# Reshaping a minibinder against an Acinetobacter SinR family protein

Our target was a SinR family protein from Acinetobacter: MSYYTIMFETDDANFGRVEDAIHIVSKGHCQKIAHNFWVVNTIHPDAKKVRDYIKNYLKLDFDDKVFVVAVKEDESPWASWGLDKQVVDWLTSRP

We began with this minibinder: MSAQELLSELSRTVMRHGGEMSDEDFERTVQQIEDAGPGNPLIELAIRSVRVLYEAKQAAAAN

Backbone model:
């Protein structure tokens, strides 16, 4: 079981669907930190799997943004949807 | 404003316009969040996560 933070940006009309997806991916082991910010505890092994689950459940489009960060020590894995290519390239290239 | 409301506003700003947000504004908002919710480990976790995205947005904008 691992902890992840999930930030999202989507239309307000989709807010309830985002909450549903968070509860499903975490099997209820989740806590809302703020309006668009959650922490989850889940069996998914990395941030990419968590992102993919959310993306597929919500059928996110190009206007939606999600950023998932694993909370584990000594790791900085992340996954995103809808962020600008320059941001993703910088995150991927590692300084 | 509550720590949660400040955090929500900060995360939305960073996701939309983080590359245009000055270091001064970012750190001031972080301080406001910490002042509003001192010692809250979930808030501290959230701040670390937003900072990861903020730094990436800043680096991309500086190219």
């Amino acid at each position: 079981m691992s902890y992840y933070t999930i930030m999202f940006e989507t239309d307000d009309a989709n807010f309830g669907r985002v909450e549903d997806a968070i509860h499903i991916v975490s099997k209820g082991h989740c806590q809302k930190i703020a309006h668009n910010f959650w922490v989850v505890n889940t069996i998914h092994p990395d941030a990419k799997k968590v992102r993919d689950y959310i993306k597929n459940y919500l059928k996110l489009d190009f206007d939606d943004k999600v950023f998932v960060v694993a909370v584990k020590e000594d790791e900085s894995p992340w996954a995103s949807w809808g962020l600008d290519k320059q941001v993703v390239d910088w995150l991927t290239s590692r300084p | 404003m509550s720590a949660q409301e400040l955090l929500s506003e900060l995360s939305r700003t960073v996701m939309r316009h983080g590359g245009e947000m000055s270091d001064e504004d970012f750190e001031r908002t972080v301080q406001q969040i910490e002042d509003a919710g001192p010692g809250n480990p979930l808030i501290e976790l959230a701040i670390r996560s937003v900072r990861v995205l903020y730094e990436a947005k800043q680096a991309a904008a500086a190219n």

Every structure and outcome here was predicted computationally, and none was checked by experiment.

## Along the first and third helices

Let's start in the binder's first helix, with Q4F. Predicted affinity fell. Gln4 had only grazed the target's Ile33 and Ala34, and with phenylalanine there, the binder could not be placed reliably. Such faint contacts don't explain the loss.

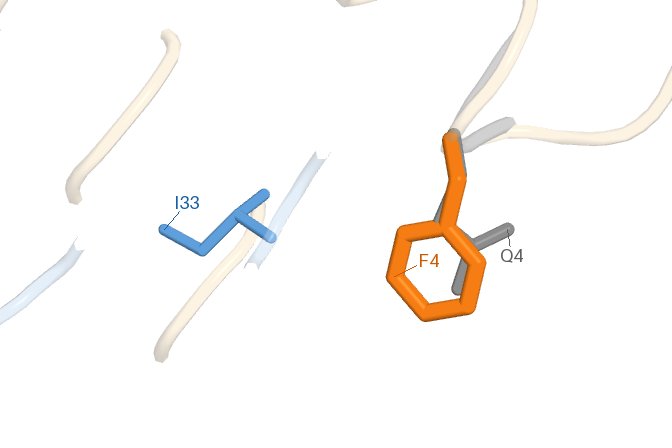
Q4F beside target Ile33, with the old side chain in gray, the new one in orange and the target in blue. The close-ups each come from a single predicted structure, whose polar contacts are dashed; the text counts only contacts that most of the models share.

The next mutant, M15N, left predicted affinity about level. Met15 had rested against the target's Met7, Phe8, Glu9, Lys65 and Val66, whereas the shorter, polar asparagine hardly reached that patch. Apparently methionine's packing had been worth little. The starting design remained the running best.

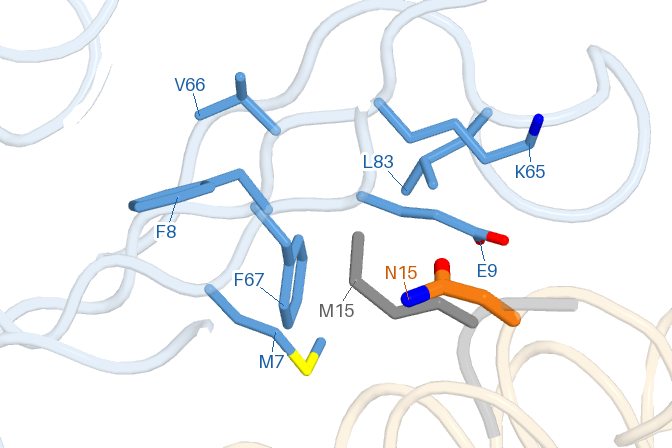
M15N among target Met7, Phe8, Glu9, Lys65 and Val66.

Over in the third helix, L53I was predicted to be harmful. Leu53 had leaned on the target's Phe67, and the mutant's position was uncertain. Isoleucine is the same size but branches nearer the backbone, so shape may have mattered here.

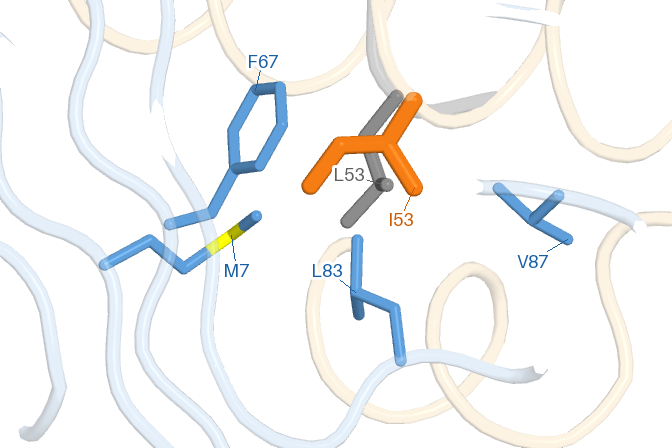
L53I with target Met7, Phe67, Leu83 and Val87.

Then came L7M with S49L, and predicted affinity fell sharply. Leu7 had covered the target's Ala34 and Phe37, while Ser49 had touched that same ring and hydrogen-bonded to target Thr5. No convincing complex emerged. Leucine may have crowded the serine's space, but either substitution could have been responsible.

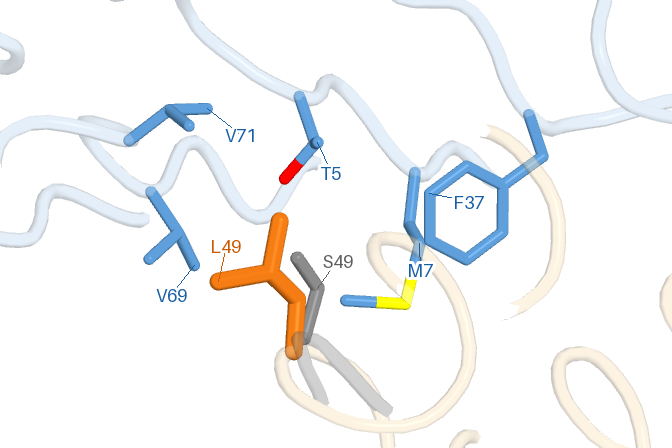
S49L laid onto the earlier pose, near target Thr5, Met7 and Phe37.

L7R came alone, and its predicted effect was strongly negative. The binder had no dependable placement, plausibly because a charged side chain was a poor partner for the target's nonpolar Ala34 and Phe37.

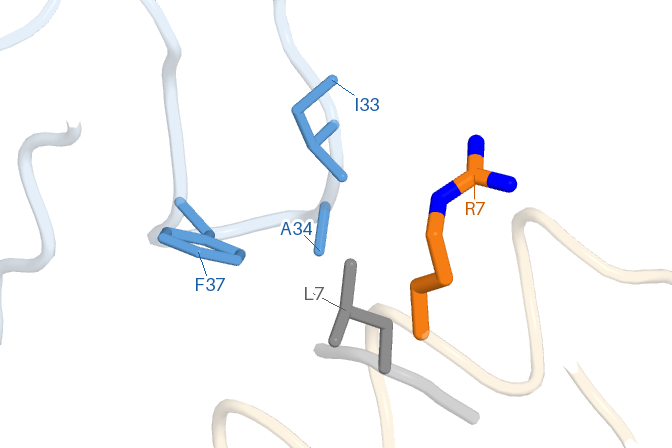
L7R facing target Ile33, Ala34 and Phe37.

What about V50F with A56F? That pair was predicted to be very harmful. Val50 had met the target's Met7, and Ala56 its Trp90 and Leu91. The mutant's arrangement was unresolved, so we can only suspect that at least one ring lacked room.

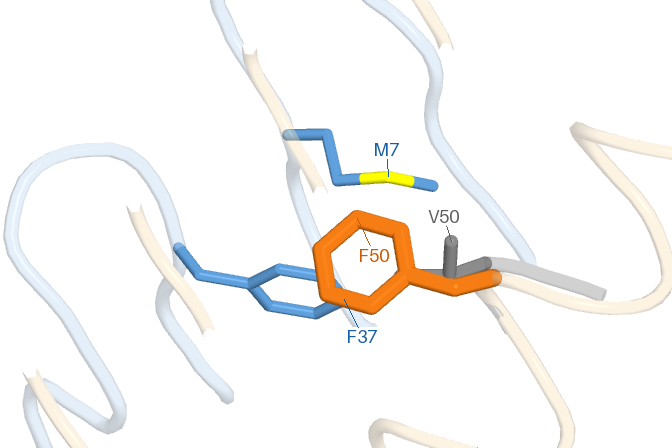
V50F laid onto the earlier pose, beside target Met7 and Phe37.

Near the binder's C terminus, E55R with A59R was predicted to be harmless, though no improvement. Position 55 still brushed the target's Trp90, and Arg59 lay against it as alanine had. These sites were probably exposed enough to leave the charges in water.

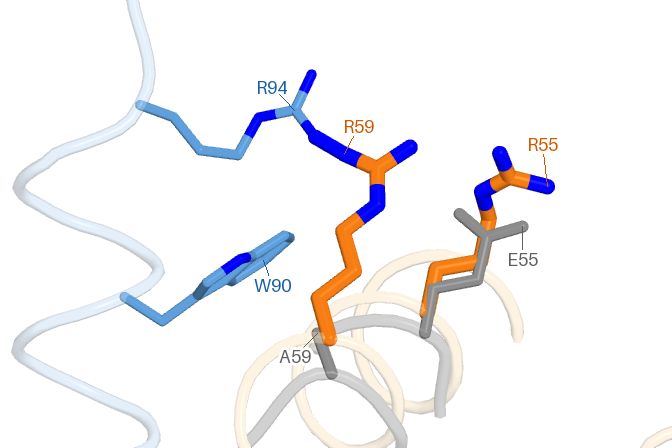
E55R and A59R near target Trp90 and Arg94.

## Across the target's strands

With M15V and A46Y together, predicted affinity fell. Met15 had occupied the patch around target Phe8, Ala46 had nestled against target Ile33 and Phe37, and the mutant gave no trustworthy complex. Since position 15 had tolerated asparagine, the bulky tyrosine was a reasonable suspect, although valine also suits helices poorly.

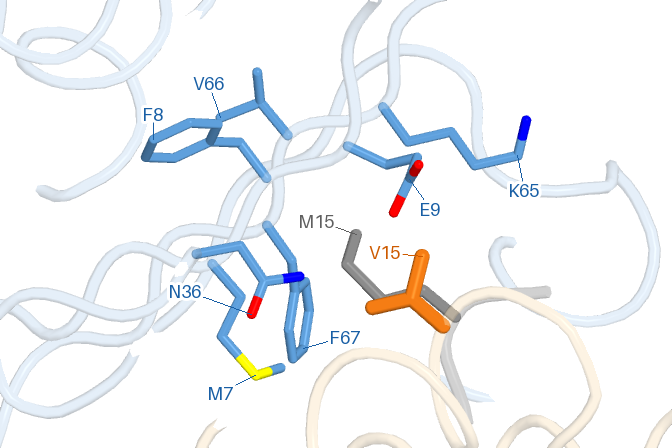
M15V among target Met7, Phe8, Glu9, Lys65 and Val66.

The predicted effect of L7I with L45R was neutral, so we still had our starting design as the running best. Ile7 kept contact with target Phe37 but gave up Ala34, and Arg45 kept target Val71 but gave up Thr5. The binder's Arg12 also gained a salt bridge to target Asp12. Notice that position 7 stayed hydrophobic this time, which may be why it accepted the change.

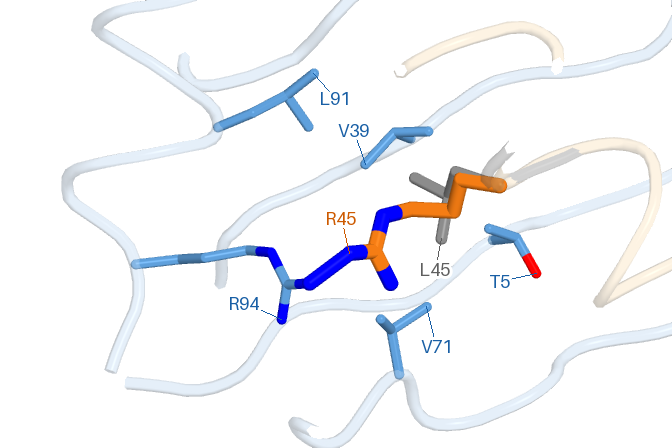
L45R, with the old binder laid onto the new pose, near target Thr5, Val39 and Val71.

Next was M15F, and predicted affinity rose. Phe15 kept all of methionine's target partners and also reached Phe67 and Leu83. Recall that shrinking this side chain had made little difference. The gain therefore probably came from the broad, rigid ring engaging nonpolar surface that methionine had not used well. This mutant became the running best.

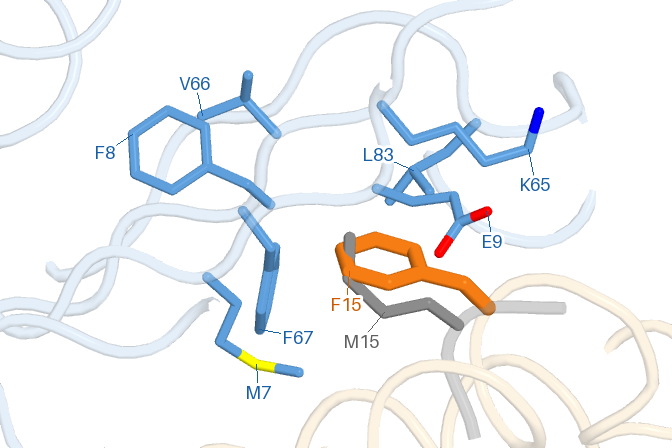
M15F with target Met7, Phe8, Glu9, Lys65, Val66, Phe67 and Leu83.

On that background, L45N with A46W had a strongly negative predicted effect. Leu45 had lain across the target's Thr5, Val39 and Val71, with Ala46 close against its Ile33 and Phe37. The mutant could not be positioned with confidence. Lost hydrophobic packing or an oversized tryptophan could explain that. As with tyrosine earlier, the large residue at 46 was not tested alone.

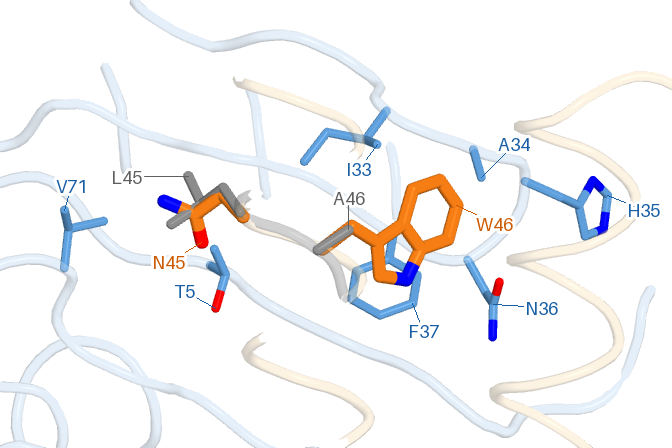
L45N and A46W laid onto the earlier pose, near target Thr5, Ile33, Phe37 and Val71.

Now take Q4P with S49T, which was predicted to be helpful. Pro4 touched target Ala34, just as glutamine had in the running best. Thr49 preserved the hydrogen bond and packing with target Thr5, and added contacts with Met7, Phe37, Phe67 and Val69. Elsewhere, binder Arg12 formed a salt bridge with target Asp12, while binder Ser8 lost a hydrogen bond to the backbone of target His35.

Threonine is serine plus a methyl group, so it may have filled a small hollow while keeping the hydroxyl, though this pair alone couldn't assign the credit. Both substitutions were carried forward.

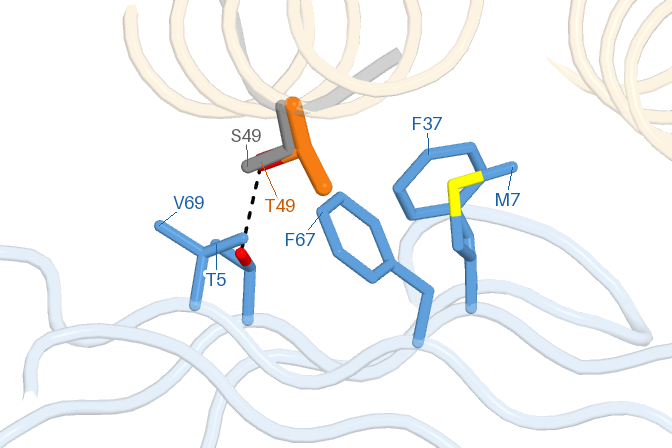
S49T amid target Thr5, Met7, Phe37, Phe67 and Val69.

For S11G with V52L, the predicted effect was positive. Ser11 had hydrogen-bonded to target Asn36 and touched Phe37, and glycine scarcely met either. Val52 had contacted target Phe67, while the longer leucine also reached Val69, Leu91 and Arg94. Meanwhile, the binder's Arg12 lost its bridge to target Asp12, and Thr49 lost its hydrogen bond to target Thr5 and its contact with Phe37.

Perhaps the wider packing outweighed those losses, or glycine let the helix settle differently. We can't separate the two, and both entered the running best.

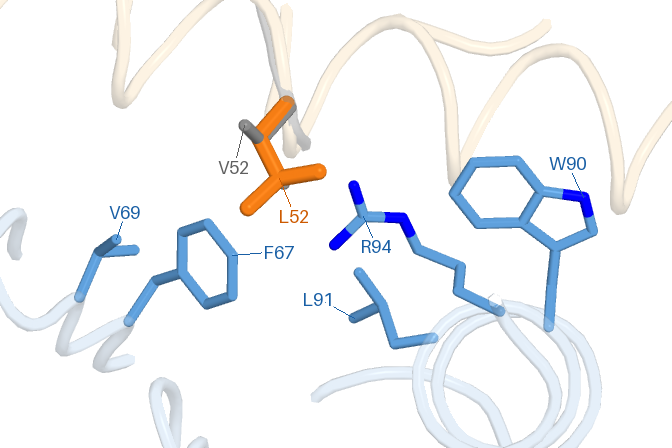
V52L with target Phe67, Val69, Trp90, Leu91 and Arg94.

## The target's helix and the periphery

When L53F and A60Q were added, predicted affinity fell. Phe53 retained leucine's contacts with target Met7, Phe67 and Leu83 and added Val87, while Gln60 met target Gln86 and Val87 as alanine had. Binder Thr49 even recovered its hydrogen bond. But binder Phe15 lost its packing against target Val66 and Phe67, suggesting that the two binder rings competed for neighboring space.

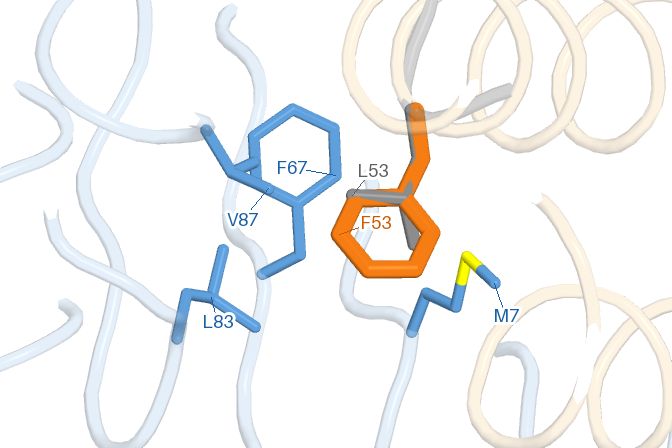
L53F beside target Met7, Phe67, Leu83 and Val87.

P4Q with P41L made no appreciable difference to predicted affinity. The restored glutamine only skimmed target Ile33 and Ala34, and position 41 had no lasting target contact either way. Binder Ser8 and Arg48 gained hydrogen bonds to the target backbone at His35 and Ala70, respectively, while binder Leu42 slipped off target Val39. The running best kept its prolines, but this neutral reversal suggested that S49T had supplied the earlier gain.

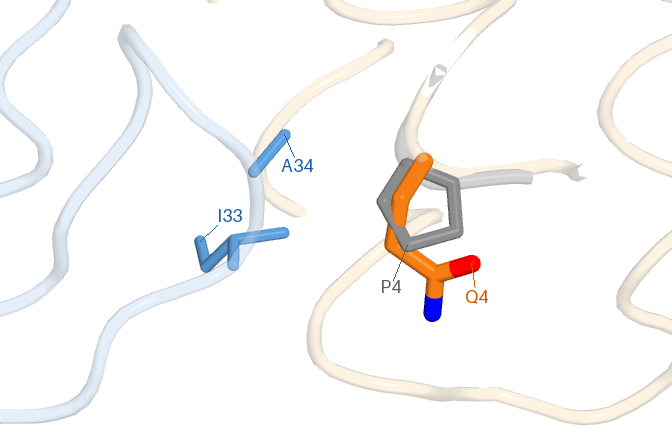
P4Q next to target Ile33 and Ala34.

In the second helix, T29S was predicted to be harmless but brought no benefit, and it was not kept. Neither side chain engaged the target consistently. Binder Leu42 again lost target Val39, apparently at little cost.

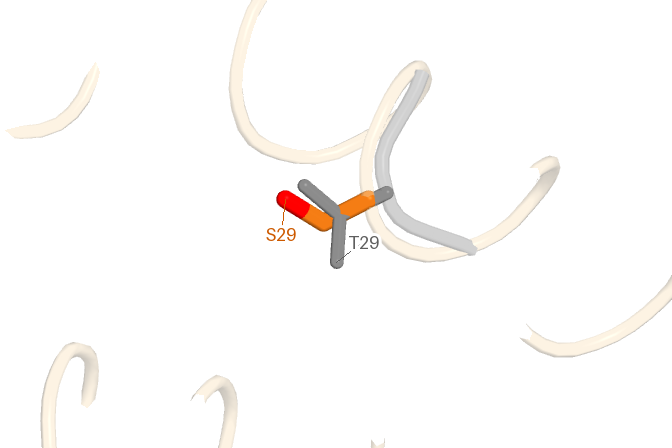
T29S, with no target residue close enough to be drawn.

With S8L and A56W, predicted affinity fell steeply. Ser8 had hydrogen-bonded to target Asn36 through both side chain and backbone, and Ala56 had sat against target Trp90 and Leu91. No reliable complex was obtained. Leucine lacks serine's hydroxyl, and tryptophan may have collided with the target's helix, so either could have done the damage.

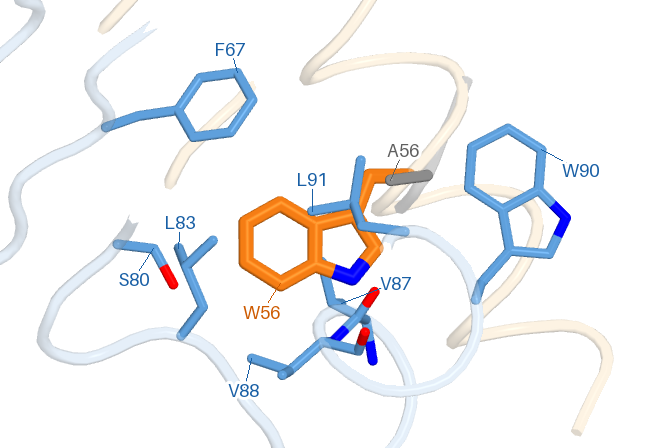
A56W laid onto the earlier pose, near target Phe67, Val87, Trp90 and Leu91.

## What the target wanted

The best design overall carried Q4P, S11G, M15F, S49T and V52L: MSAPELLSELGRTVFRHGGEMSDEDFERTVQQIEDAGPGNPLIELAIRTVRLLYEAKQAAAAN

Its predicted affinity was far above that of the starting design, and its interface was modelled with confidence.

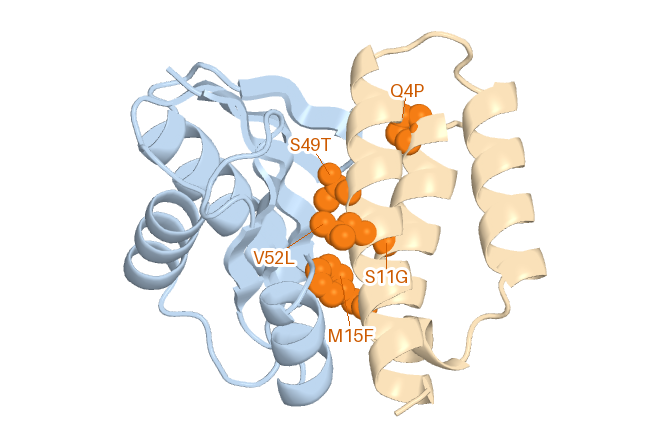
The final complex, with the target in pale blue, the binder in pale orange and the side chains that differ from the start as orange spheres.

So what should you take away? The predictions favored closely fitted nonpolar packing across the target's strands, especially Met7, Phe37 and Phe67. On the binder, the clearest preference was phenylalanine at 15. Threonine at 49 and leucine at 52 were also favored, the latter only tested alongside glycine at 11. Around them, the predictions supported an aliphatic residue at 7 and leucine at 53. The best design also retained Ser8's hydrogen bonds to target Asn36 and Arg16's salt bridge to target Glu9, though neither was tested separately.

The predictions argued against arginine at 7, phenylalanine at 4 and isoleucine at 53. More tentatively, because the substitutions came in pairs, they favored keeping 46, 49, 50 and 56 small and avoiding a ring at 53 beside Phe15. They left more freedom at 29 and 41, away from the target, and at 45, 55 and 59, where even arginine was tolerated.